A nanobody against a TPM domain-containing protein

A binder facing both helices and an exposed strand has two chemical problems to solve. It must offer the strand a backbone to pair with, and it must suit a mixed surface of oily, polar and charged side chains, repaying each polar group for the water it loses. Our site, on a TPM domain-containing protein from Pseudomonadota, posed both. All structures and effects on binding here were computed from predicted interfaces, and none was measured.

The target sequence was: MVNIKRWFRHAFMPPWRWRILFPQTVLGGIEKAVKHSEYQHGGELRFAVENALALGQVWQGISARQRAIEVFSNLRVWDTEQNSGVLIYVLLADREVHIVADRGIAKCVAQAEWDVVAEAMQKEYRRGDFLHGSLQGIERITVLLATYFPPGADNPNELSNKPVIVK

The starting nanobody was: EVQLVESGGGLVQAGGSLRLSCAASGRTSGIKYMGWFRQAPGKERTFVARIRWSDGSTYYADSVKGRFTISRDNAKNTVYLQMNSLKPEDTAIYYCAALVDASPSYEEVYWGQGTQVTVSS

The two are predicted to dock like this:
């Protein structure tokens, strides 16, 4: 059965909401933090923001977590040189953060550890602090990645460090 | 912003061929990749093929290798998907997607509205 309140949140989410919450200063800070993070580990980290789901997806009962997994899969195919990766996914209409890791990383770091980071980010976002919440989340993920995937001696990262706005 | 318009979908018998087109318009100078995804009824959207705009390098899902070919026409900002030896499991809505370098601080992913491909046995 479709959750009516959720349906209205997605249907009436202003299309410019992401620009208000993630202005250029916040997105630039995230880009720099992701770039800095990748010098500290051999994995890949991406940050994605989606304003709202398509209403067909809401009718189908697609959860924010399912969508995060889908977005992770979609983003990884653009650059086939990608190593082990982690996605931070923010769905604004549901007010949820989800962190999804590649299978190799998931063998080393339990999903519960990512979920603790995601919940901490959500707390900061509820306070209106999108920059600080994002930076702290990236820092905590970096520690986890560095523990299991230290940087290579000469690892030229050609992948983009920019956050992605999913339209 | 970028607009993507797919065309070329339709009904075809198993073993047949179909050619999809996707034309990009708007601020197309920032396109880094274009590609195709598909969604069968009741299933999630899955990757089919993509082409890197800078050098034309291609990548394919295992399920379509050898049967599908992605190509481009840079002058028309258009990407094509030649689908040969079609099977009933290729039945899906096919979506064009573009990854665009929208700003020094972020990228954007754009989606077309999709075109239906139906392969009958």
């Amino acid at each position: 059965m479709v959750n009516i309140k959720r349906w209205f949140r997605h249907a009436f989410m202003p299309p410019w909401r992401w620009r208000i919450l993630f202005p250029q200063t916040v997105l630039g800070g995230i880009e720099k933090a992701v770039k800095h993070s990748e010098y500290q580990h051999g994995g890949e980290l991406r940050f994605a923001v989606e304003n709202a789901l398509a209403l067909g997806q809401v009718w189908q009962g697609i959860s924010a977590r399912q969508r995060a997994i889908e977005v992770f899969s979609n983003l990884r195919v653009w650059d086939t040189e990608q190593n082990s990766g982690v996605l931070i996914y923010v769905l604004l209409a549901d007010r949820e953060v989800h962190i999804v890791a590649d299978r190799g990383i998931a063998k080393c770091v339990a999903q519960a550890e990512w979920d603790v980071v995601a919940e901490a980010m959500q707390k900061e976002y509820r306070r209106g602090d999108f920059l600080h919440g994002s930076l702290q989340g990236i820092e905590r993920i970096t520690v986890l990645l560095a523990t299991y995937f230290p940087p290579g001696a000469d690892n030229p990262n050609e992948l983009s460090n920019k956050p992605v706005i999913v339209k | 912003e970028v607009q993507l318009v797919e065309s070329g979908g339709g009904l075809v018998q198993a073993g047949g061929s179909l050619r999809l087109s996707c034309a990009a318009s708007g601020r197309t100078s920032g396109i880094k990749y274009m590609g195709w995804f598909r969604q069968a009824p009741g299933k999630e959207r899955t990757f089919v093929a993509r082409i890197r705009w800078s050098d034309g390098s291609t990548y394919y899902a295992d399920s379509v290798k050898g049967r599908f070919t992605i190509s481009r026409d840079n002058a028309k900002n258009t990407v094509y998907l030649q689908m040969n030896s079609l099977k009933p499991e290729d039945t899906a809505i096919y979506y064009c997607a573009a990854l665009v370098d929208a700003s020094p601080s972020y990228e954007e992913v754009y989606w077309g509205q999709g075109t239906q491909v139906t392969v009958s046995s």

Numbering runs sequentially along each chain, without an antibody scheme. In the starting model, the binder's CDR3 loop paired its backbone with target Pro163, Ile165 and Lys167. A second patch, including binder Tyr33, Phe37, Arg50, Ala97 and Leu99, gathered around target Trp78. Each mutant was compared with the working design, meaning the best so far.

We begin with A97F, which was predicted to destabilize the complex. Ala97, at the base of the binder's CDR3, lay against target Trp78, and phenylalanine touched the same residue without finding another partner. The ring may have been too bulky for that space, and it was dropped.

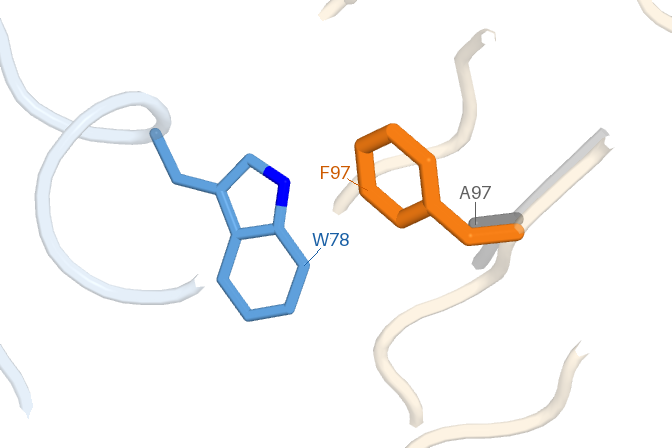
A97F beside target Trp78, with the old side chain gray, the new one orange and the target blue. Throughout, dashed lines are the polar contacts of just the one model drawn; the text follows the consensus of the predictions, so the two can differ.

R50Y/D101E was predicted to destabilize the complex severely. In the binder's CDR2, Arg50 had rested on target Trp78 and hydrogen-bonded to its backbone, while CDR3 Asp101 had formed a salt bridge with target Lys162. The mutant could not be placed reliably, so its contacts were unknown. Although glutamate preserved the charge, neither substitution could be blamed or excused alone.

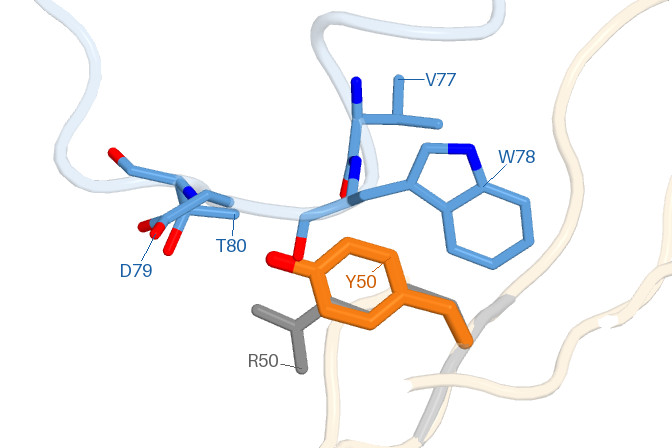
R50Y, laid onto the earlier design's pose, near target Val77, Trp78, Asp79 and Thr80.

For Y33F/D101I, the prediction was again a large loss of stability. Phenylalanine lacked the hydroxyl of CDR1 Tyr33, which had hydrogen-bonded to the backbone of target Trp78, and isoleucine could not form the salt bridge to target Lys162. Losing both polar links was a plausible cause, but no dependable pose emerged to support that reading.

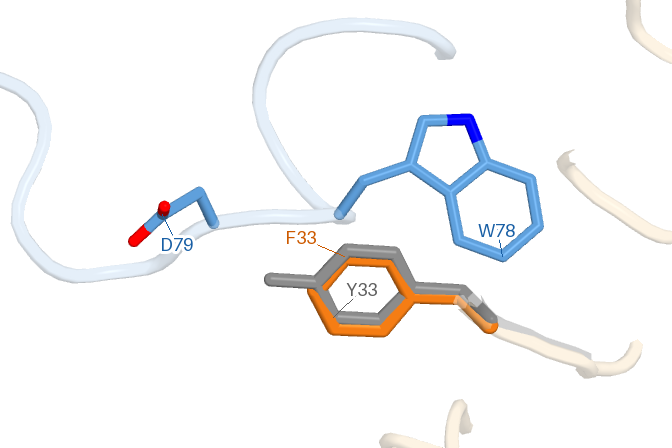
Y33F, superimposed on the earlier design's pose, beside target Trp78 and Asp79.

Next came L99E/V109T, expected to destabilize the complex greatly. Within CDR3, Leu99 had leaned on target Trp78, and Val109 had paired through its backbone with target Ile165 and Lys167. The mutant's position was uncertain. Burying a carboxylate where leucine had been could be costly, though threonine may also have contributed.

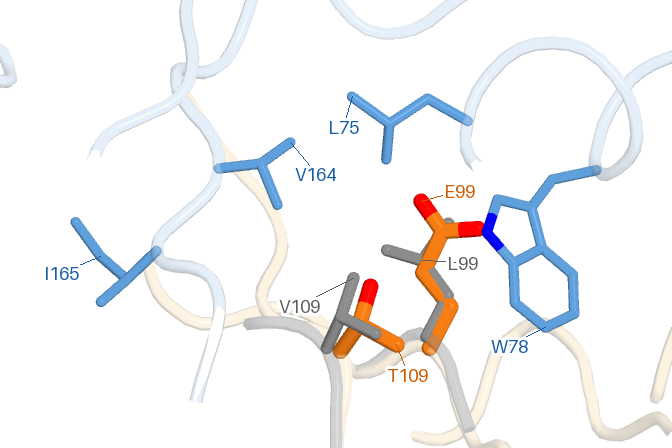
L99E/V109T, laid onto the earlier design's pose, with target Leu75, Trp78, Val164 and Ile165.

L99F left the predicted stability essentially unchanged. Phenylalanine kept the contact with target Trp78 and reached target Val164, while binder Glu108 gained a contact with target Ile165. The position apparently tolerated a larger hydrophobic group, but the extra contact brought no clear benefit. The starting nanobody remained the working design.

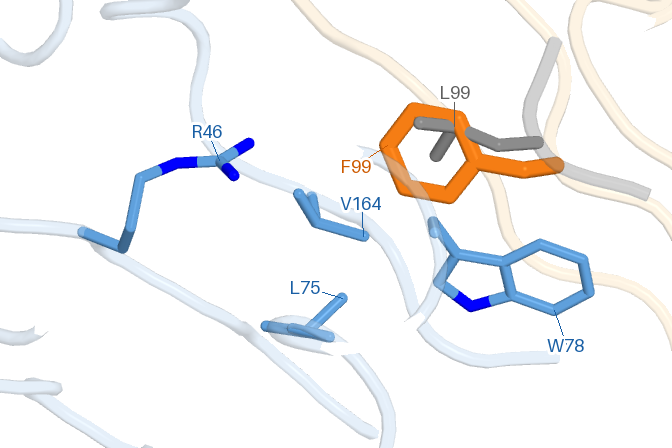
L99F among target Arg46, Leu75, Trp78 and Val164.

K32P/Y33W, in CDR1, was predicted to destabilize the complex sharply. Binder Lys32 had only grazed target Ser160, and proline found no lasting partner. The new tryptophan lay against target Trp78 and Thr80 but lacked tyrosine's hydrogen bond, and binder Tyr59 lost touch with Thr80. The missing bond, the larger ring or proline's constraint on the loop could each have mattered.

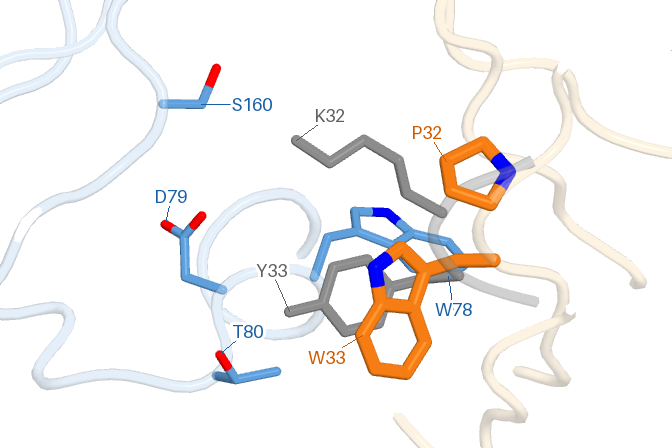
K32P/Y33W with target Trp78, Asp79, Thr80 and Ser160.

P104S/V109L, in CDR3, was predicted to stabilize the complex. Serine, like proline before it, only brushed target Lys162. Leucine preserved the backbone bonds to target Ile165 and Lys167 and also reached target Trp78. That longer hydrophobic reach offered an explanation, although serine might have helped by relaxing the loop. Both substitutions entered the working design.

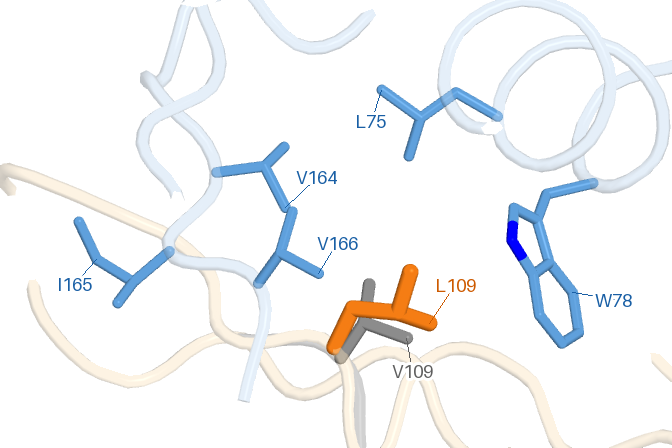
V109L beside target Leu75, Trp78, Val164, Ile165 and Val166.

With Y59H/A97T, predicted stability rose again. CDR2 Tyr59 had touched target Thr80, whereas histidine made no persistent contact. At binder position 97, threonine exchanged alanine's contact with target Trp78 for packing and a hydrogen bond with target Asn74. A small hydroxyl-bearing side chain suits such an amide in a way the earlier phenylalanine could not.

The surrounding interface shifted too. Binder Tyr33 left target Trp78, binder Phe37 traded target Val77 for Ser73, and framework Gln39 gained a hydrogen bond to target Gln60. Framework Arg45 came near the like charge of target Arg67. The benefit might have come from this rearrangement as a whole, and both substitutions were carried forward.

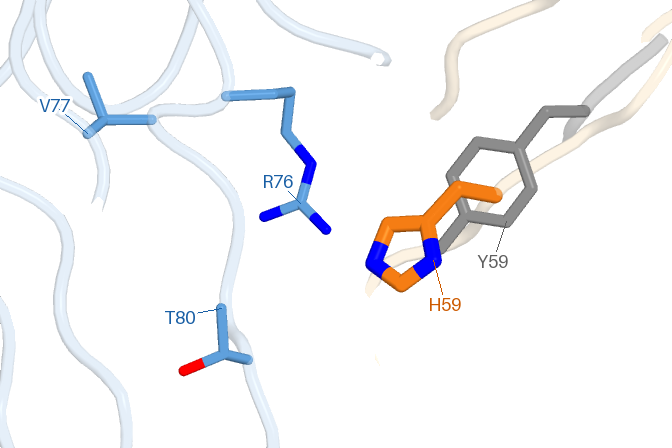
Y59H near target Arg76, Val77 and Thr80.

T97A/L109Q was computed to destabilize this new complex. Alanine gave up the hydrogen bond to target Asn74 and returned to target Trp78. Binder Leu109 had by now settled against target Asn74 and Val166; glutamine lost that packing and hydrogen-bonded to Trp78, keeping the backbone pairing. Binder Tyr33 and Phe37 also moved onto Trp78, and binder Gln39 lost its bond, suggesting a partial return to the earlier arrangement.

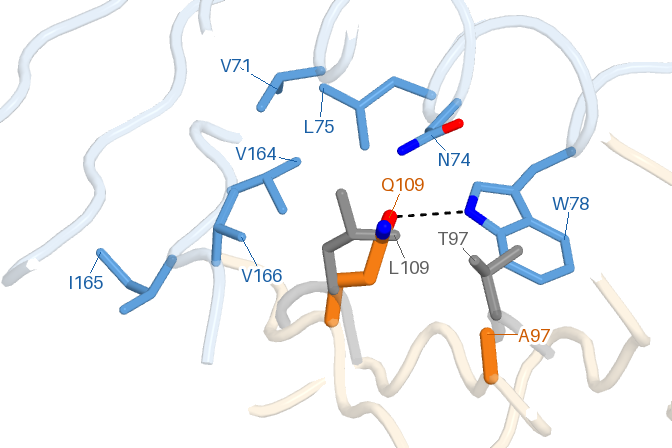
T97A/L109Q with target residues including Asn74, Trp78 and Val166.

The single substitution R50E lowered the predicted stability. In the working design, binder Arg50 lay against target Arg76, positive beside positive, and glutamate turned that encounter into a salt bridge. Elsewhere, however, binder Gln39 lost its bond to target Gln60, and framework Trp111 lost contact with target Arg67. The local attraction seemingly failed to repay those losses, so arginine stayed.

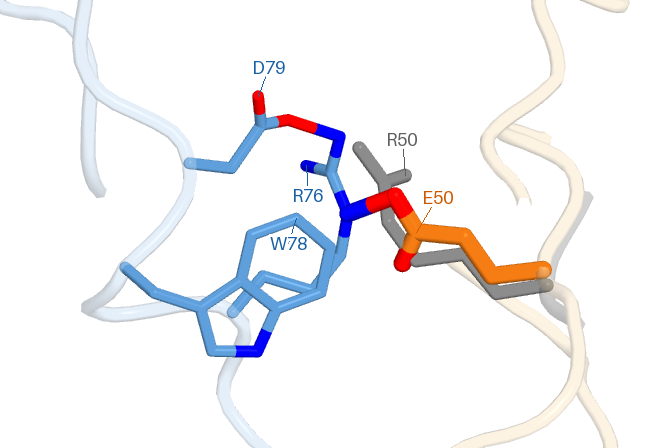
R50E beside target Arg76, Trp78 and Asp79.

L99V/L109F brought a large predicted destabilization. Binder Leu99 had been touching target Leu75 and Val164, but the shorter valine met target Trp78 instead. Phenylalanine kept the backbone pairing and the contact with target Asn74 while exchanging target Val166 for Trp78. Binder Thr97 and Gln39 both lost their hydrogen bonds. Side-chain shape apparently mattered even when both positions stayed hydrophobic.

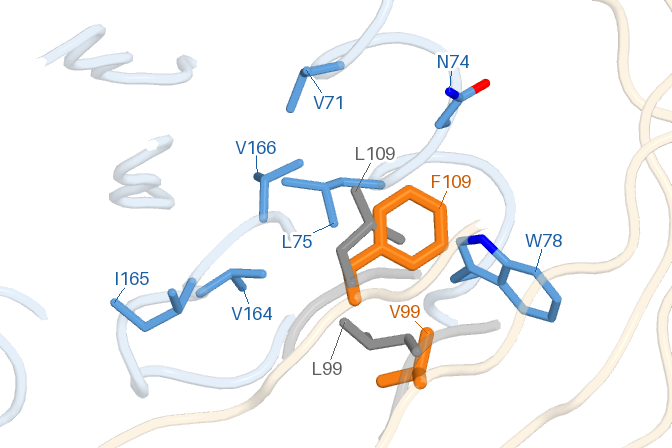
L99V/L109F with target residues including Asn74, Leu75, Trp78, Val164 and Val166.

R52E, in CDR2, was predicted to stabilize the complex. Arginine had made only glancing contact with target Trp78, and glutamate had no regular partner, so direct contacts did not explain the gain. Less positive charge in the neighborhood of binder Arg50 and target Arg76 was one possibility. Glu52 joined the working design.

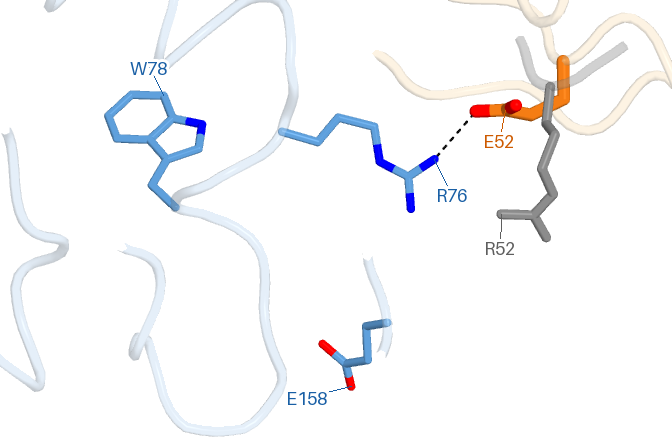
R52E with target Arg76, Trp78 and Glu158.

K32Q/Y33T gave a complex that was expected to be less stable. Glutamine lost lysine's faint contact with target Ser160. Binder Tyr33 had by this stage come to rest on target Asn74, hydrogen-bonding to both its side chain and its backbone, whereas threonine touched target Trp78, as did binder Arg50. Binder Thr97 also lost its bond to Asn74, and binder Trp111 left target Arg67. Threonine was probably too short to do tyrosine's job, though it was not tested alone.

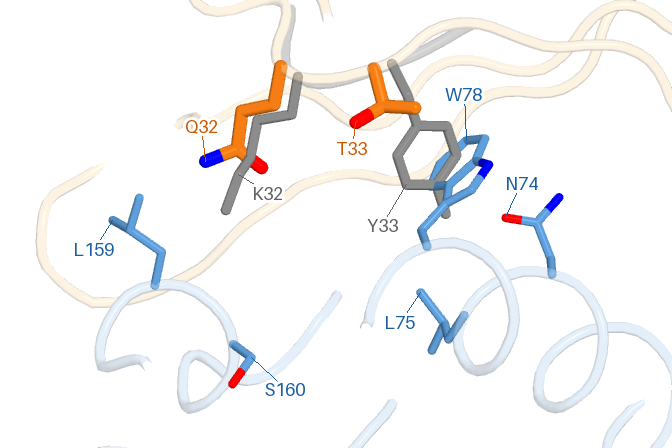
K32Q/Y33T near target Asn74, Leu75, Trp78, Leu159 and Ser160.

S105H/E107G, in CDR3, was predicted to destabilize the complex strongly. Binder Ser105 had hydrogen-bonded to target Gln24 and touched Leu27; histidine instead met target Gly28 and bonded to Glu31. Glycine kept the backbone bonds to target Pro163 and Ile165, but glutamate's salt bridge to target Arg46, hydrogen bond to Ser160 and packing against Lys162 all vanished. Backbone pairing alone seemed insufficient, and glycine may also have loosened the loop.

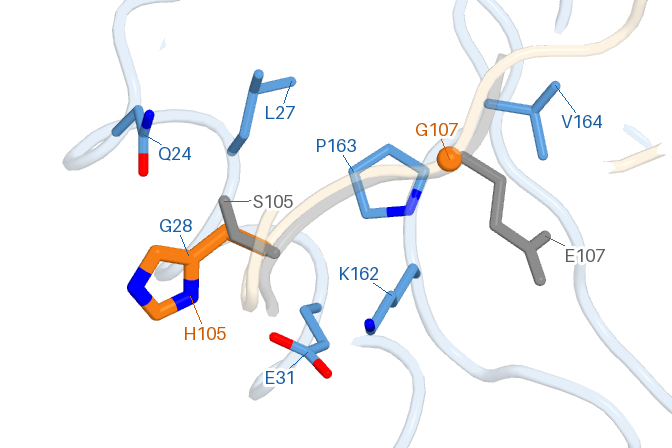
S105H/E107G with target residues including Gln24, Leu27, Glu31, Lys162 and Pro163.

For Y106D/E107N, predicted stability fell steeply. Binder Tyr106 had nestled among target Trp18, Gln24, Leu27, Pro163 and Ile165, of which aspartate retained only Leu27 and Ile165. Asparagine preserved glutamate's contacts except the salt bridge to target Arg46. A new hydrogen bond from binder Ser103 to target Gln24 did not compensate. Placing a charge in a largely hydrophobic patch and removing one beside arginine were both plausible costs.

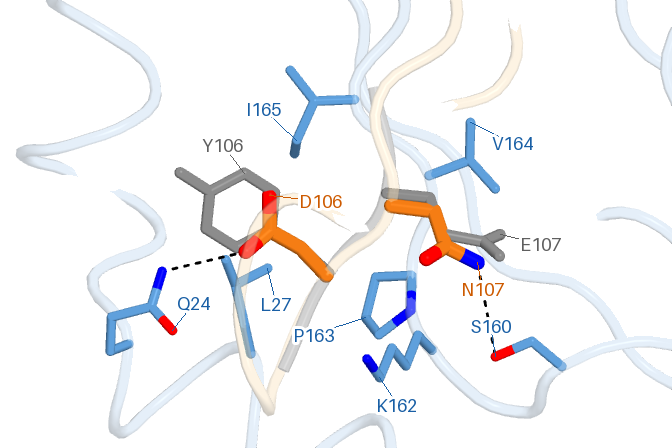
Y106D/E107N with target residues including Gln24, Leu27, Ser160, Pro163 and Ile165.

The best design overall carried R52E/Y59H/A97T/P104S/V109L. Its interface was modelled with confidence, and its complex was predicted to be far more stable than the starting one.

Its sequence was: EVQLVESGGGLVQAGGSLRLSCAASGRTSGIKYMGWFRQAPGKERTFVARIEWSDGSTHYADSVKGRFTISRDNAKNTVYLQMNSLKPEDTAIYYCTALVDASSSYEELYWGQGTQVTVSS

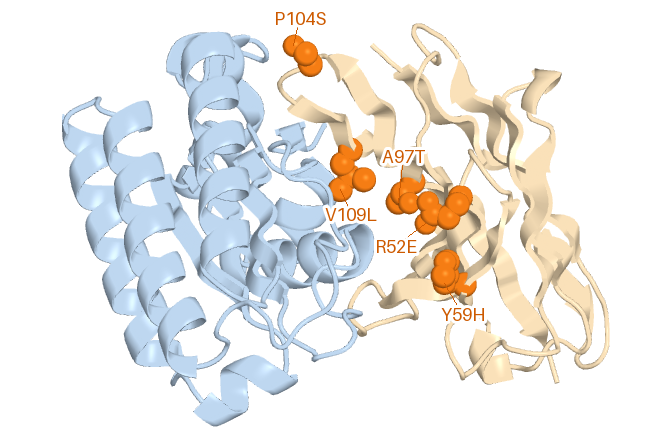
The whole final complex, with the target pale blue, the binder pale orange and side chains that differ from the start as orange spheres.

So what did this target want? The predictions favored a CDR3 whose backbone paired with target Pro163, Ile165 and Lys167. Along that loop, they favored an aromatic Tyr106 in the patch by target Trp18 and Leu27, and an acidic Glu107 facing target Arg46. Binder Asp101 and Glu108 supplied further negative charges opposite target Lys162 and Lys167. Leucine suited binder positions 99 and 109, although phenylalanine was tolerated at 99 in the starting design.

Around target Asn74, the favored binder offered hydrogen bonds from a long Tyr33 and a small Thr97, and in CDR2 it preferred glutamate at 52 but arginine at 50. Many of these preferences came from paired substitutions, so their individual weights remained uncertain. The predictions argued against a bulky ring at 97, against shrinking the side chains at 106 and 107, and against trading the hydrogen bonds at target Asn74 and Gln60 for more packing on Trp78. They also warned against trusting a new contact, even a salt bridge, without checking what the rest of the interface had lost.